A nanobody against ubiquitin-conjugating enzyme E2 W

We began with a nanobody modelled with all three of its binding loops against the target, ubiquitin-conjugating enzyme E2 W. Nothing here was made or tested in a laboratory, so every structure and binding effect is a prediction.

Target: MCHLFQQGEKFELEFNFGPNYPLESPQVIFVGNNVPIHPHIYSNGHICLDVLYNHWSPVQTVASICLSLQSMLSSCTKKEPPPDNATYVKTARANPKHTAWAFHDDTV

Starting nanobody: QVQLVESGGGLVQPGGSLRLSCVASGFDVKFAAMNWFRQAPGKEREFVAGVYSLGGGTYYADSVKGRFTVSRDDAKNTVYLQMNSLKPEDTGVYYCKRPLPSEAGSLWGQGTQVTVSS

Co-folded model of the target and the binder:
């Protein structure tokens, strides 16, 4: 469990590690009643950041992930959800690692 | 408001070079994967190049590999496409994209025309 802070608010992160960690990324989600409102964070707590999924590197640690997410929260100039938040949350699976993240879009 | 604005297109001779820019507003490109696509007249948009967030690397379509380089300047919230050794088949409108799981929510720029002609 990791805590992140922004402007006096505290947010909780949950890490779930699989048997293939660190070769595979952990599941990383915001939990609890206070999920950040952010262009990279869905209202169900899922995080749109490619290093957590298809661009994971085994050199990443809990500390490095928390630092990256803290930096992402602190750089936010506008508190709004991702443009596809309603659509995403409606059909999302519990584990965001199962989402078809389109960071590399080969389809036309 | 969230938007992407491309610039830097133009007319260039075969073998020449151009540098395209994509300026983002309303989100921080440092934490986003960003893509370049192109569309020739009468054809569908095709992937050209992309860059992962947080310095996570770049990737290219086979047709441009070795000739095009994608990069970004996080301080200017801008993504670049350096196009070298241009060929007539590179002609088209070039678009910058921020991909999202829902394609309808994905963000596209207006495009910038690149014409490679002798």
């Amino acid at each position: 469990m990791c805590h992140l802070f922004q402007q006096g608010e505290k947010f909780e992160l949950e890490f779930n590690f699989g048997p293939n960690y660190p070769l595979e990324s952990p599941q990383v989600i915001f939990v609890g009643n206070n999920v950040p409102i952010h262009p990279h964070i869905y209202s169900n707590g899922h995080i749109c950041l490619d290093v957590l999924y298809n661009h994971w590197s085994p050199v990443q640690t809990v500390a490095s992930i928390c630092l990256s997410l803290q930096s992402m929260l602190s750089s936010c100039t506008k508190k709004e959800p991702p443009p596809d938040n309603a659509t995403y949350v409606k059909t999302a699976r519990a584990n965001p690692k199962h989402t078809a993240w389109a960071f590399h879009d080969d389809t036309v | 408001q969230v938007q992407l604005v491309e610039s830097g297109g133009g007319l260039v001779q075969p073998g020449g070079s151009l540098r395209l820019s994509c300026v983002a507003s309303g989100f921080d490109v440092k934490f986003a994967a960003m893509n370049w696509f192109r569309q020739a007249p009468g054809k569908e948009r095709e992937f050209v190049a992309g860059v992962y967030s947080l310095g996570g690397g770049t990737y290219y379509a086979d047709s441009v590999k070795g000739r095009f380089t994608v990069s970004r300047d996080d301080a200017k919230n801008t993504v670049y496409l350096q196009m070298n050794s241009l060929k007539p088949e590179d002609t088209g409108v070039y678009y910058c994209k921020r991909p999202l799981p829902s394609e309808a929510g994905s963000l596209w720029g207006q495009g910038t025309q690149v014409t490679v002609s002798s």

Residues are numbered sequentially along each chain, not by an antibody scheme. In CDR1, Phe31 rested against the target's His40, Leu49, Ser71 and Met72. CDR2 lay along the target's Leu49, Asp50, Val51 and His55, while CDR3 reached Pro83, Asp84, Tyr88 and the target's C-terminal stretch. Each round applied swaps to the running best, initially this design.

Round 1. The swaps F31Y in CDR1 and G56N in CDR2 were predicted to be tolerated, and the running best stood. Tyr31 kept the old ring's contacts and added hydrogen bonds to the target's Ser71 and Met72. Asn56 leaned on the target's His55, while the binder's Leu54 left Leu49. The extra hydrogen bonds brought no net gain, perhaps because they only replaced bonds to water.

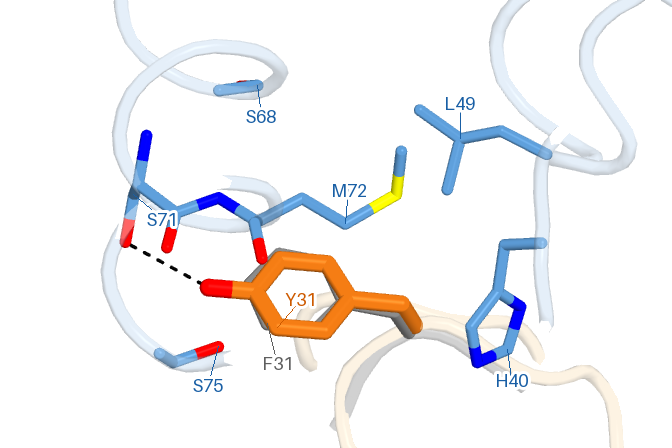
F31Y beside the target's His40, Leu49, Ser71 and Met72, with the old side chain gray, the new one orange and target residues blue. In every panel, a dashed line is a polar contact in that particular model; only those that persist from model to model count as bonds in the text.

Round 2. A32N in CDR1 with Y52G in CDR2 was predicted to diminish binding, and we dropped both. Ala32 had only grazed the target's His40, but Tyr52 had covered its Asp50 and His55. The variant could not be placed reliably, and either swap could have been responsible.

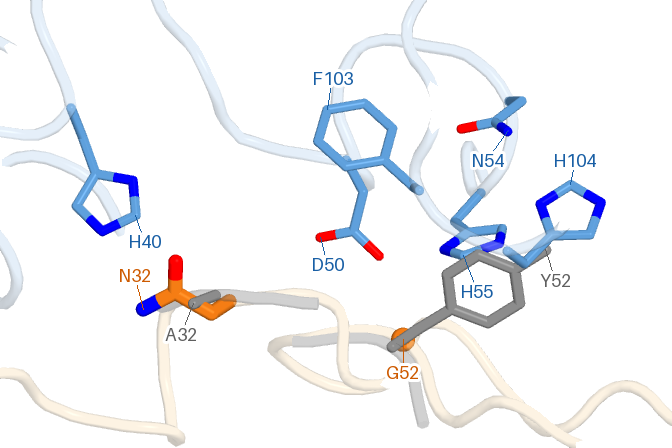
Y52G and A32N near the target's His40, Asp50 and His55.

Round 3. With Y52T in CDR2 and P101M in CDR3, the nanobody was predicted to bind far more tightly, and became the running best. Thr52 kept the target's His55 but gave up Asp50, which the binder's Ala33 now touched. Pro101 had lain on the target's Tyr88, Thr99 and Trp101. Met101 instead reached Tyr42, Cys48, Tyr53 and Tyr88, and its backbone hydrogen-bonded to Tyr42. Next door, Ser102 gained a side-chain hydrogen bond to the target's Asp84. Flexible, greasy methionine plausibly suits those aromatic surroundings, and it has the backbone NH that proline lacks, though the two swaps share the credit.

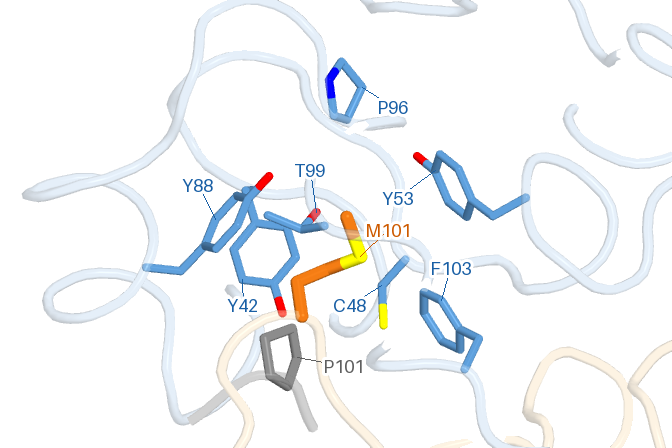
P101M among the target's Tyr42, Cys48, Tyr53 and Tyr88.

Round 4. S102G in CDR3 was computed to be highly unfavorable, and we kept serine. Ser102 had hydrogen-bonded to the target's Asp84 through both backbone and side chain, and touched Tyr88. With glycine, no dependable binding arrangement emerged. A small hydroxyl suits a carboxylate, and removing it probably cost an anchor while loosening the loop.

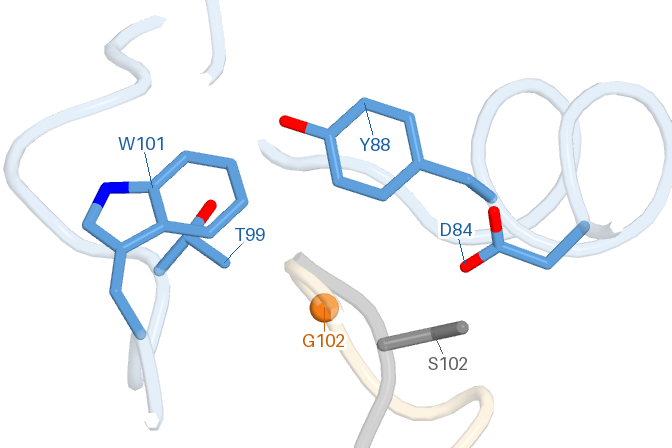
S102G next to the target's Asp84 and Tyr88.

Round 5. For A33M in CDR1 with S53T in CDR2, the predicted effect was strongly negative, so neither stayed. Met33 extended beyond the target's Asp50 to His55 and Phe103, and Thr53 kept serine's hydrogen bonds to Asp50 while adding contact with Leu49. Elsewhere, though, the binder's Asp28 lost its hydrogen bond to Ser75, and Arg98 lost its bonds to Pro39 and His40. The added bulk may have nudged the nanobody away from that edge.

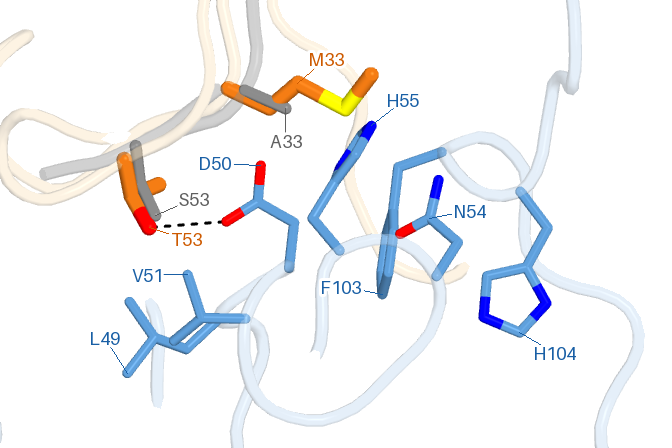
S53T and A33M around the target's Leu49, Asp50, His55 and Phe103.

Round 6. N35G, at the end of CDR1, was predicted to be severely damaging and was discarded. Asn35 had hardly brushed the target's Asp106, yet the variant's placement became uncertain. The contacts do not explain this; the asparagine may support the nanobody's own loops.

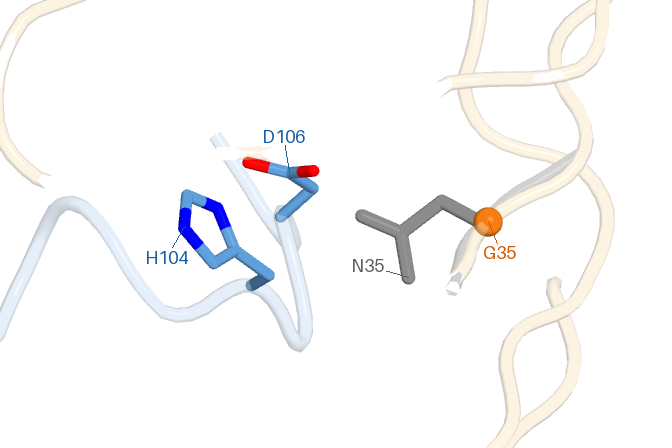
N35G near the target's His104 and Asp106, with the variant overlaid on the earlier design's pose.

Round 7. F31T was predicted to diminish binding sharply, and phenylalanine remained. Its ring had spanned the target's His40, Leu49, Ser71 and Met72, and without it no convincing complex formed. Short, polar threonine presumably could not cover this largely hydrophobic patch, as tyrosine had.

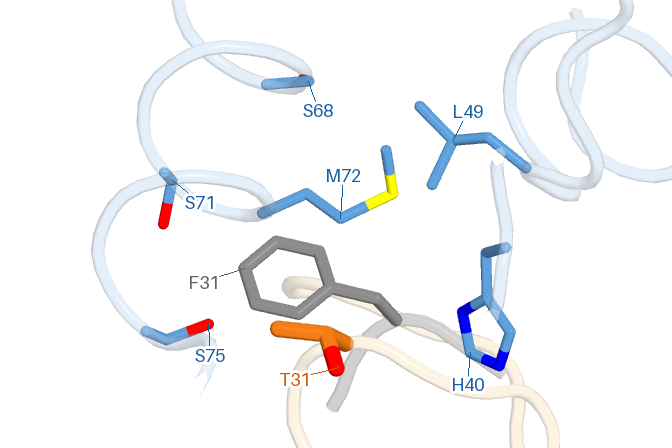
F31T facing the target's His40, Leu49, Ser71 and Met72.

Round 8. Pairing K30L in CDR1 with E103Y in CDR3 gave a design predicted to bind far more weakly, which we set aside. Lys30 had only skimmed the target's Ser71, and Glu103 had no lasting partner. Both swaps traded charge for hydrophobic surface, but the old contacts do not tell us why the fit became unreliable.

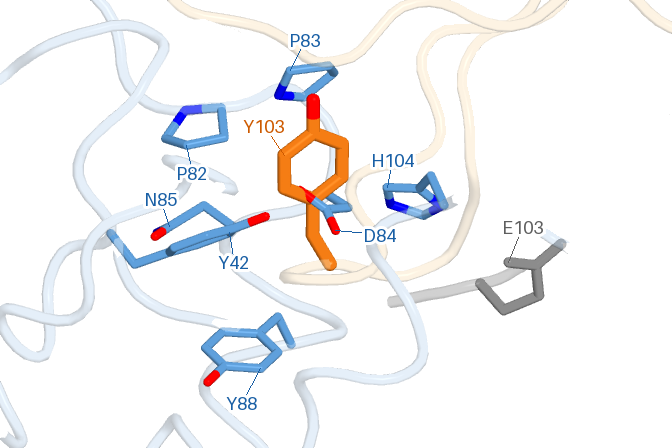
E103Y near the target's Asp84, Tyr88 and His104, with the variant overlaid on the earlier design's pose.

Round 9. The predicted effect of L54S in CDR2 was strongly negative, and leucine stayed. Leu54 had nestled against the target's Leu49 and Val51, whereas serine held no consistent contact. These aliphatic side chains apparently need a greasy partner long enough to reach them.

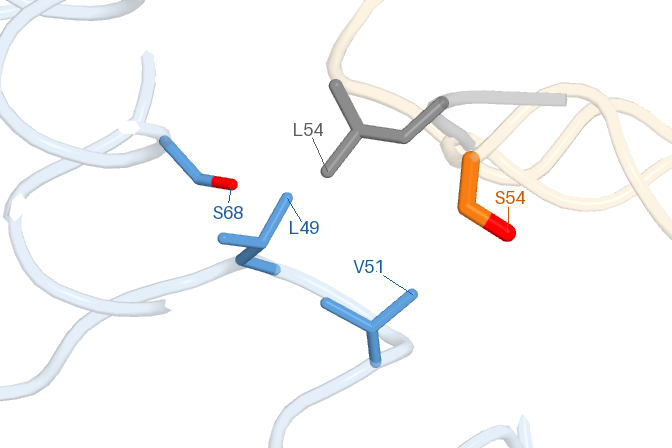
L54S opposite the target's Leu49 and Val51.

Round 10. L100G and M101P, both in CDR3, were computed to be very unfavorable and went no further. Leu100 had lain on the target's Pro83 and Asp84, and Met101 among its tyrosines. The variant found no trustworthy position, plausibly because neighboring hydrophobic supports were removed together.

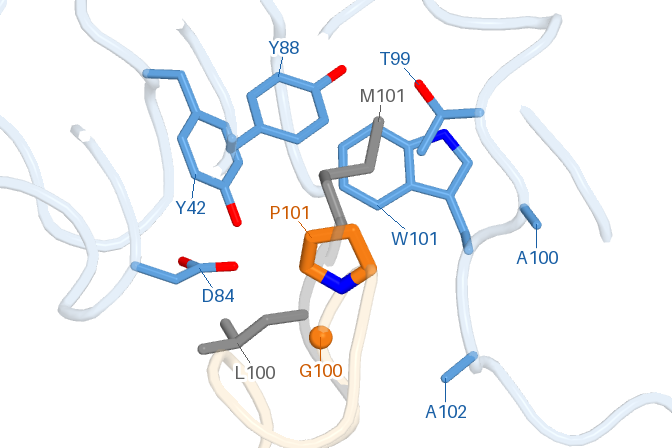
M101P and L100G near the target's Tyr42, Asp84 and Tyr88.

Round 11. Combining N35H with L54S was predicted to be very damaging, leaving the running best unchanged. Asn35's faint touch on the target's Asp106 and Leu54's hold on Leu49 and Val51 gave way to an uncertain complex. Since L54S had been costly alone, we learned little about histidine.

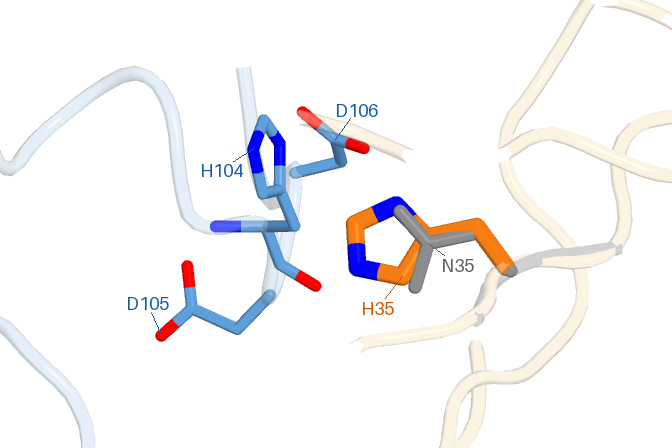
N35H near the target's His104, Asp105 and Asp106, with the variant overlaid on the earlier design's pose.

Round 12. S102A and L107E in CDR3 were predicted to diminish binding greatly, and neither was kept. No clear binding arrangement survived. The binder's Leu107 had no regular target partner, but alanine, like glycine, removed the hydroxyl that bonded to the target's Asp84. That fits round 4, although the new glutamate may also have contributed.

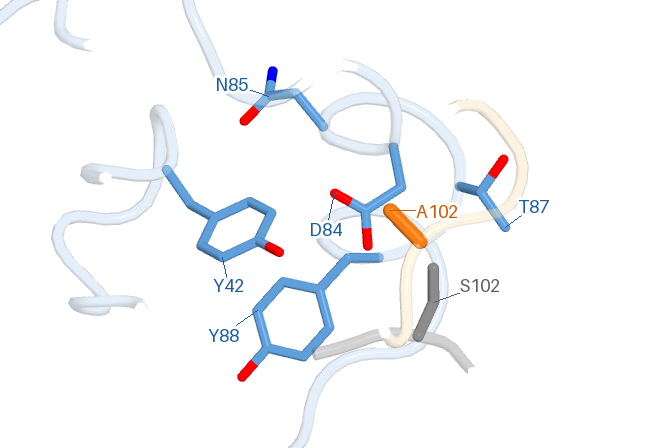
S102A beside the target's Asp84 and Tyr88, with the variant overlaid on the earlier design's pose.

Round 13. Y59K in CDR2 was predicted to boost binding, and joined the running best. Tyr59 had rested on the target's His55, while Lys59 lay against its Asp105. A positive charge probably suits this acidic tail, although no salt bridge appeared.

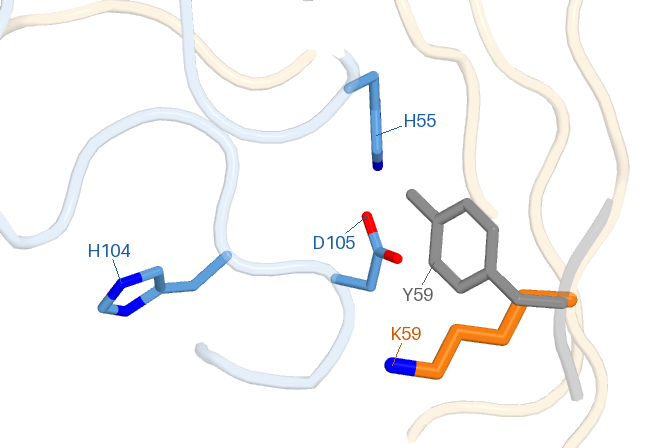
Y59K with the target's His55, His104 and Asp105.

Round 14. D28I in CDR1 and K97R in CDR3 were together predicted to be advantageous, and both were carried forward. Asp28 had hydrogen-bonded to the target's Ser75; Ile28 packed against that serine, and its backbone bonded to His40. Arg97 gave up lysine's hydrogen bond to the backbone of the target's Thr107 and merely grazed His104 and Asp105. The closer seating of CDR1 is a tempting explanation, but neither swap was tried alone.

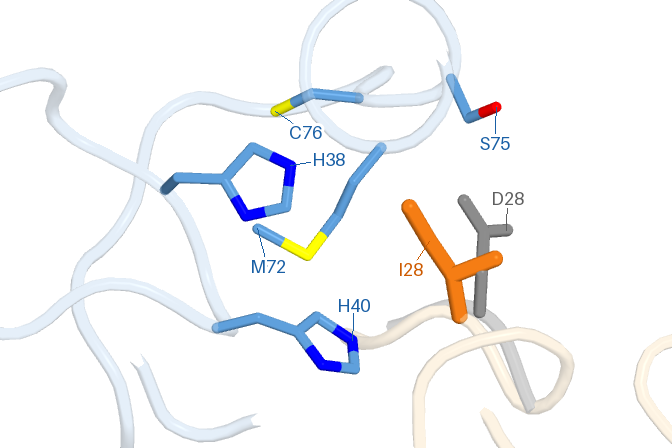
D28I near the target's His40, Met72 and Ser75.

Round 15. With F31L in CDR1 and R98G in CDR3, the nanobody was predicted to bind much more weakly, so we retained neither. It settled into a different position. Leu31 still touched the target's Leu49 and Met72, adding Ser68 and a backbone bond to Met72, but it lost Ser71 and the backbone bond to His40. Gly98 offered nothing in place of arginine's hydrogen bonds to Pro39 and His40. Both residues had held the same target loop, and releasing it may have let the binder shift.

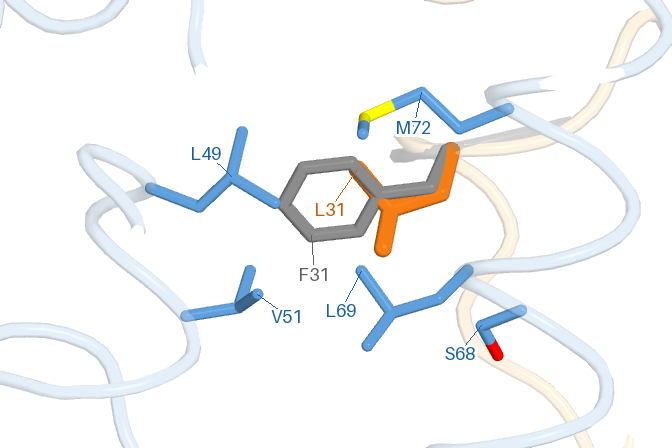
F31L near the target's Leu49, Ser68 and Met72, with the old binder overlaid on the new pose.

Round 16. R97K and M101P, both returns to starting residues, were computed to be strongly unfavorable and were not adopted. Lys97 had no steady partner. Pro101 went back to the target's Tyr88, Thr99 and Trp101, abandoning Tyr42, Cys48, Tyr53 and Phe103, while the binder's Ser102 lost its side-chain bond to Asp84. New contacts from other binder residues to Ala102 and Phe103 did not compensate. This mirrored round 3 and pointed toward methionine, without isolating it.

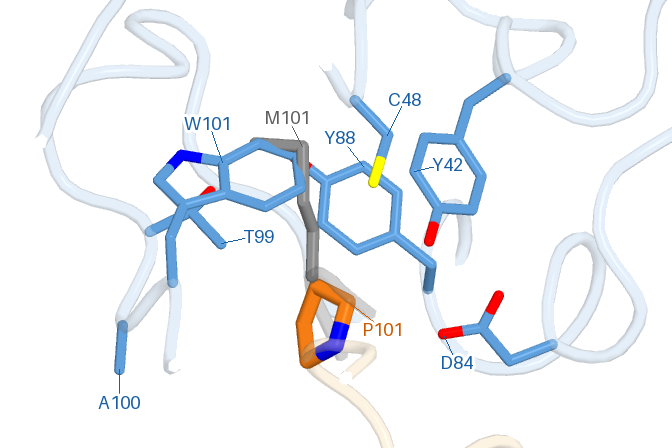
M101P among the target's Tyr42, Tyr88, Thr99 and Trp101.

Round 17. For L100F with S102K in CDR3, the predicted effect was heavily negative, and the running best stood. Leu100 and Ser102 had both met the target's Asp84, and their larger replacements yielded no reliable complex. Lysine might seem a natural partner for aspartate, but it may be too long to stand in for serine. The phenylalanine could also have been responsible.

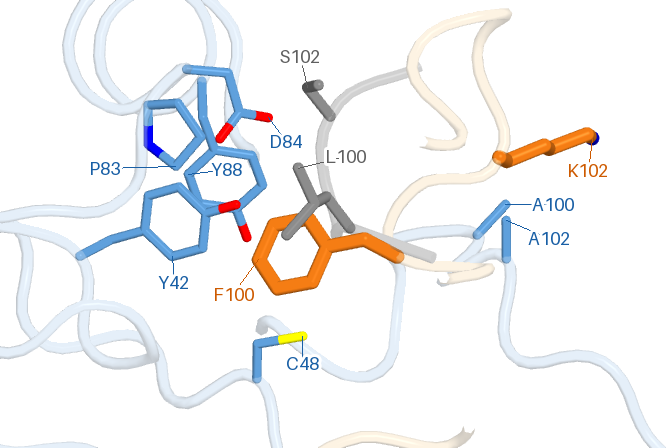
L100F and S102K near the target's Pro83, Asp84 and Tyr88.

The best design overall came from round 14 and carried D28I, Y52T, Y59K, K97R and P101M. It was predicted to bind far more tightly than the start, with a confidently modelled interface.

Final nanobody: QVQLVESGGGLVQPGGSLRLSCVASGFIVKFAAMNWFRQAPGKEREFVAGVTSLGGGTKYADSVKGRFTVSRDDAKNTVYLQMNSLKPEDTGVYYCRRPLMSEAGSLWGQGTQVTVSS

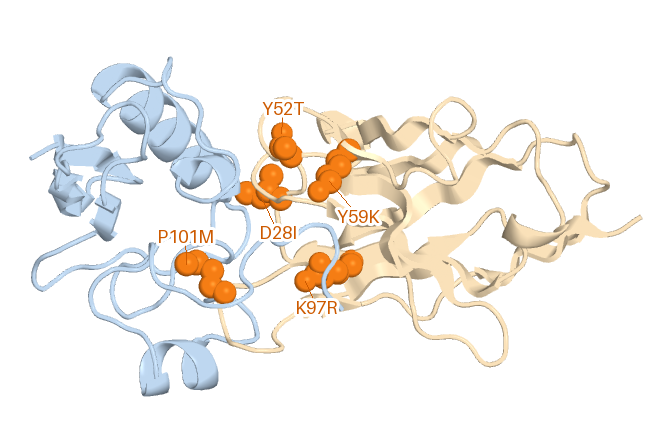
The whole final complex, with the target pale blue, the binder pale orange and side chains that differ from the start as orange spheres.

So what does this target want? The predictions favor hydrophobic anchors: an aromatic ring at binder position 31 against the target's Leu49, Ser71 and Met72, and leucine at 54 against Val51. With evidence only from paired swaps, they also favor methionine at 101 among the target's tyrosines, leucine at 100 on Pro83, and isoleucine at 28 by Ser75.

Around these, the models favor well-placed polar groups: Ser102 for the target's Asp84, Ser53 for Asp50, Arg98 for Pro39 and His40, and Lys59 toward the acidic tail. They argue against small polar residues at binder positions 31 or 54, glycine at 35 or 102, and probably proline at 101 or added bulk at 33 and 53 together. Extra contacts alone did not ensure better predicted binding, especially when established ones were lost.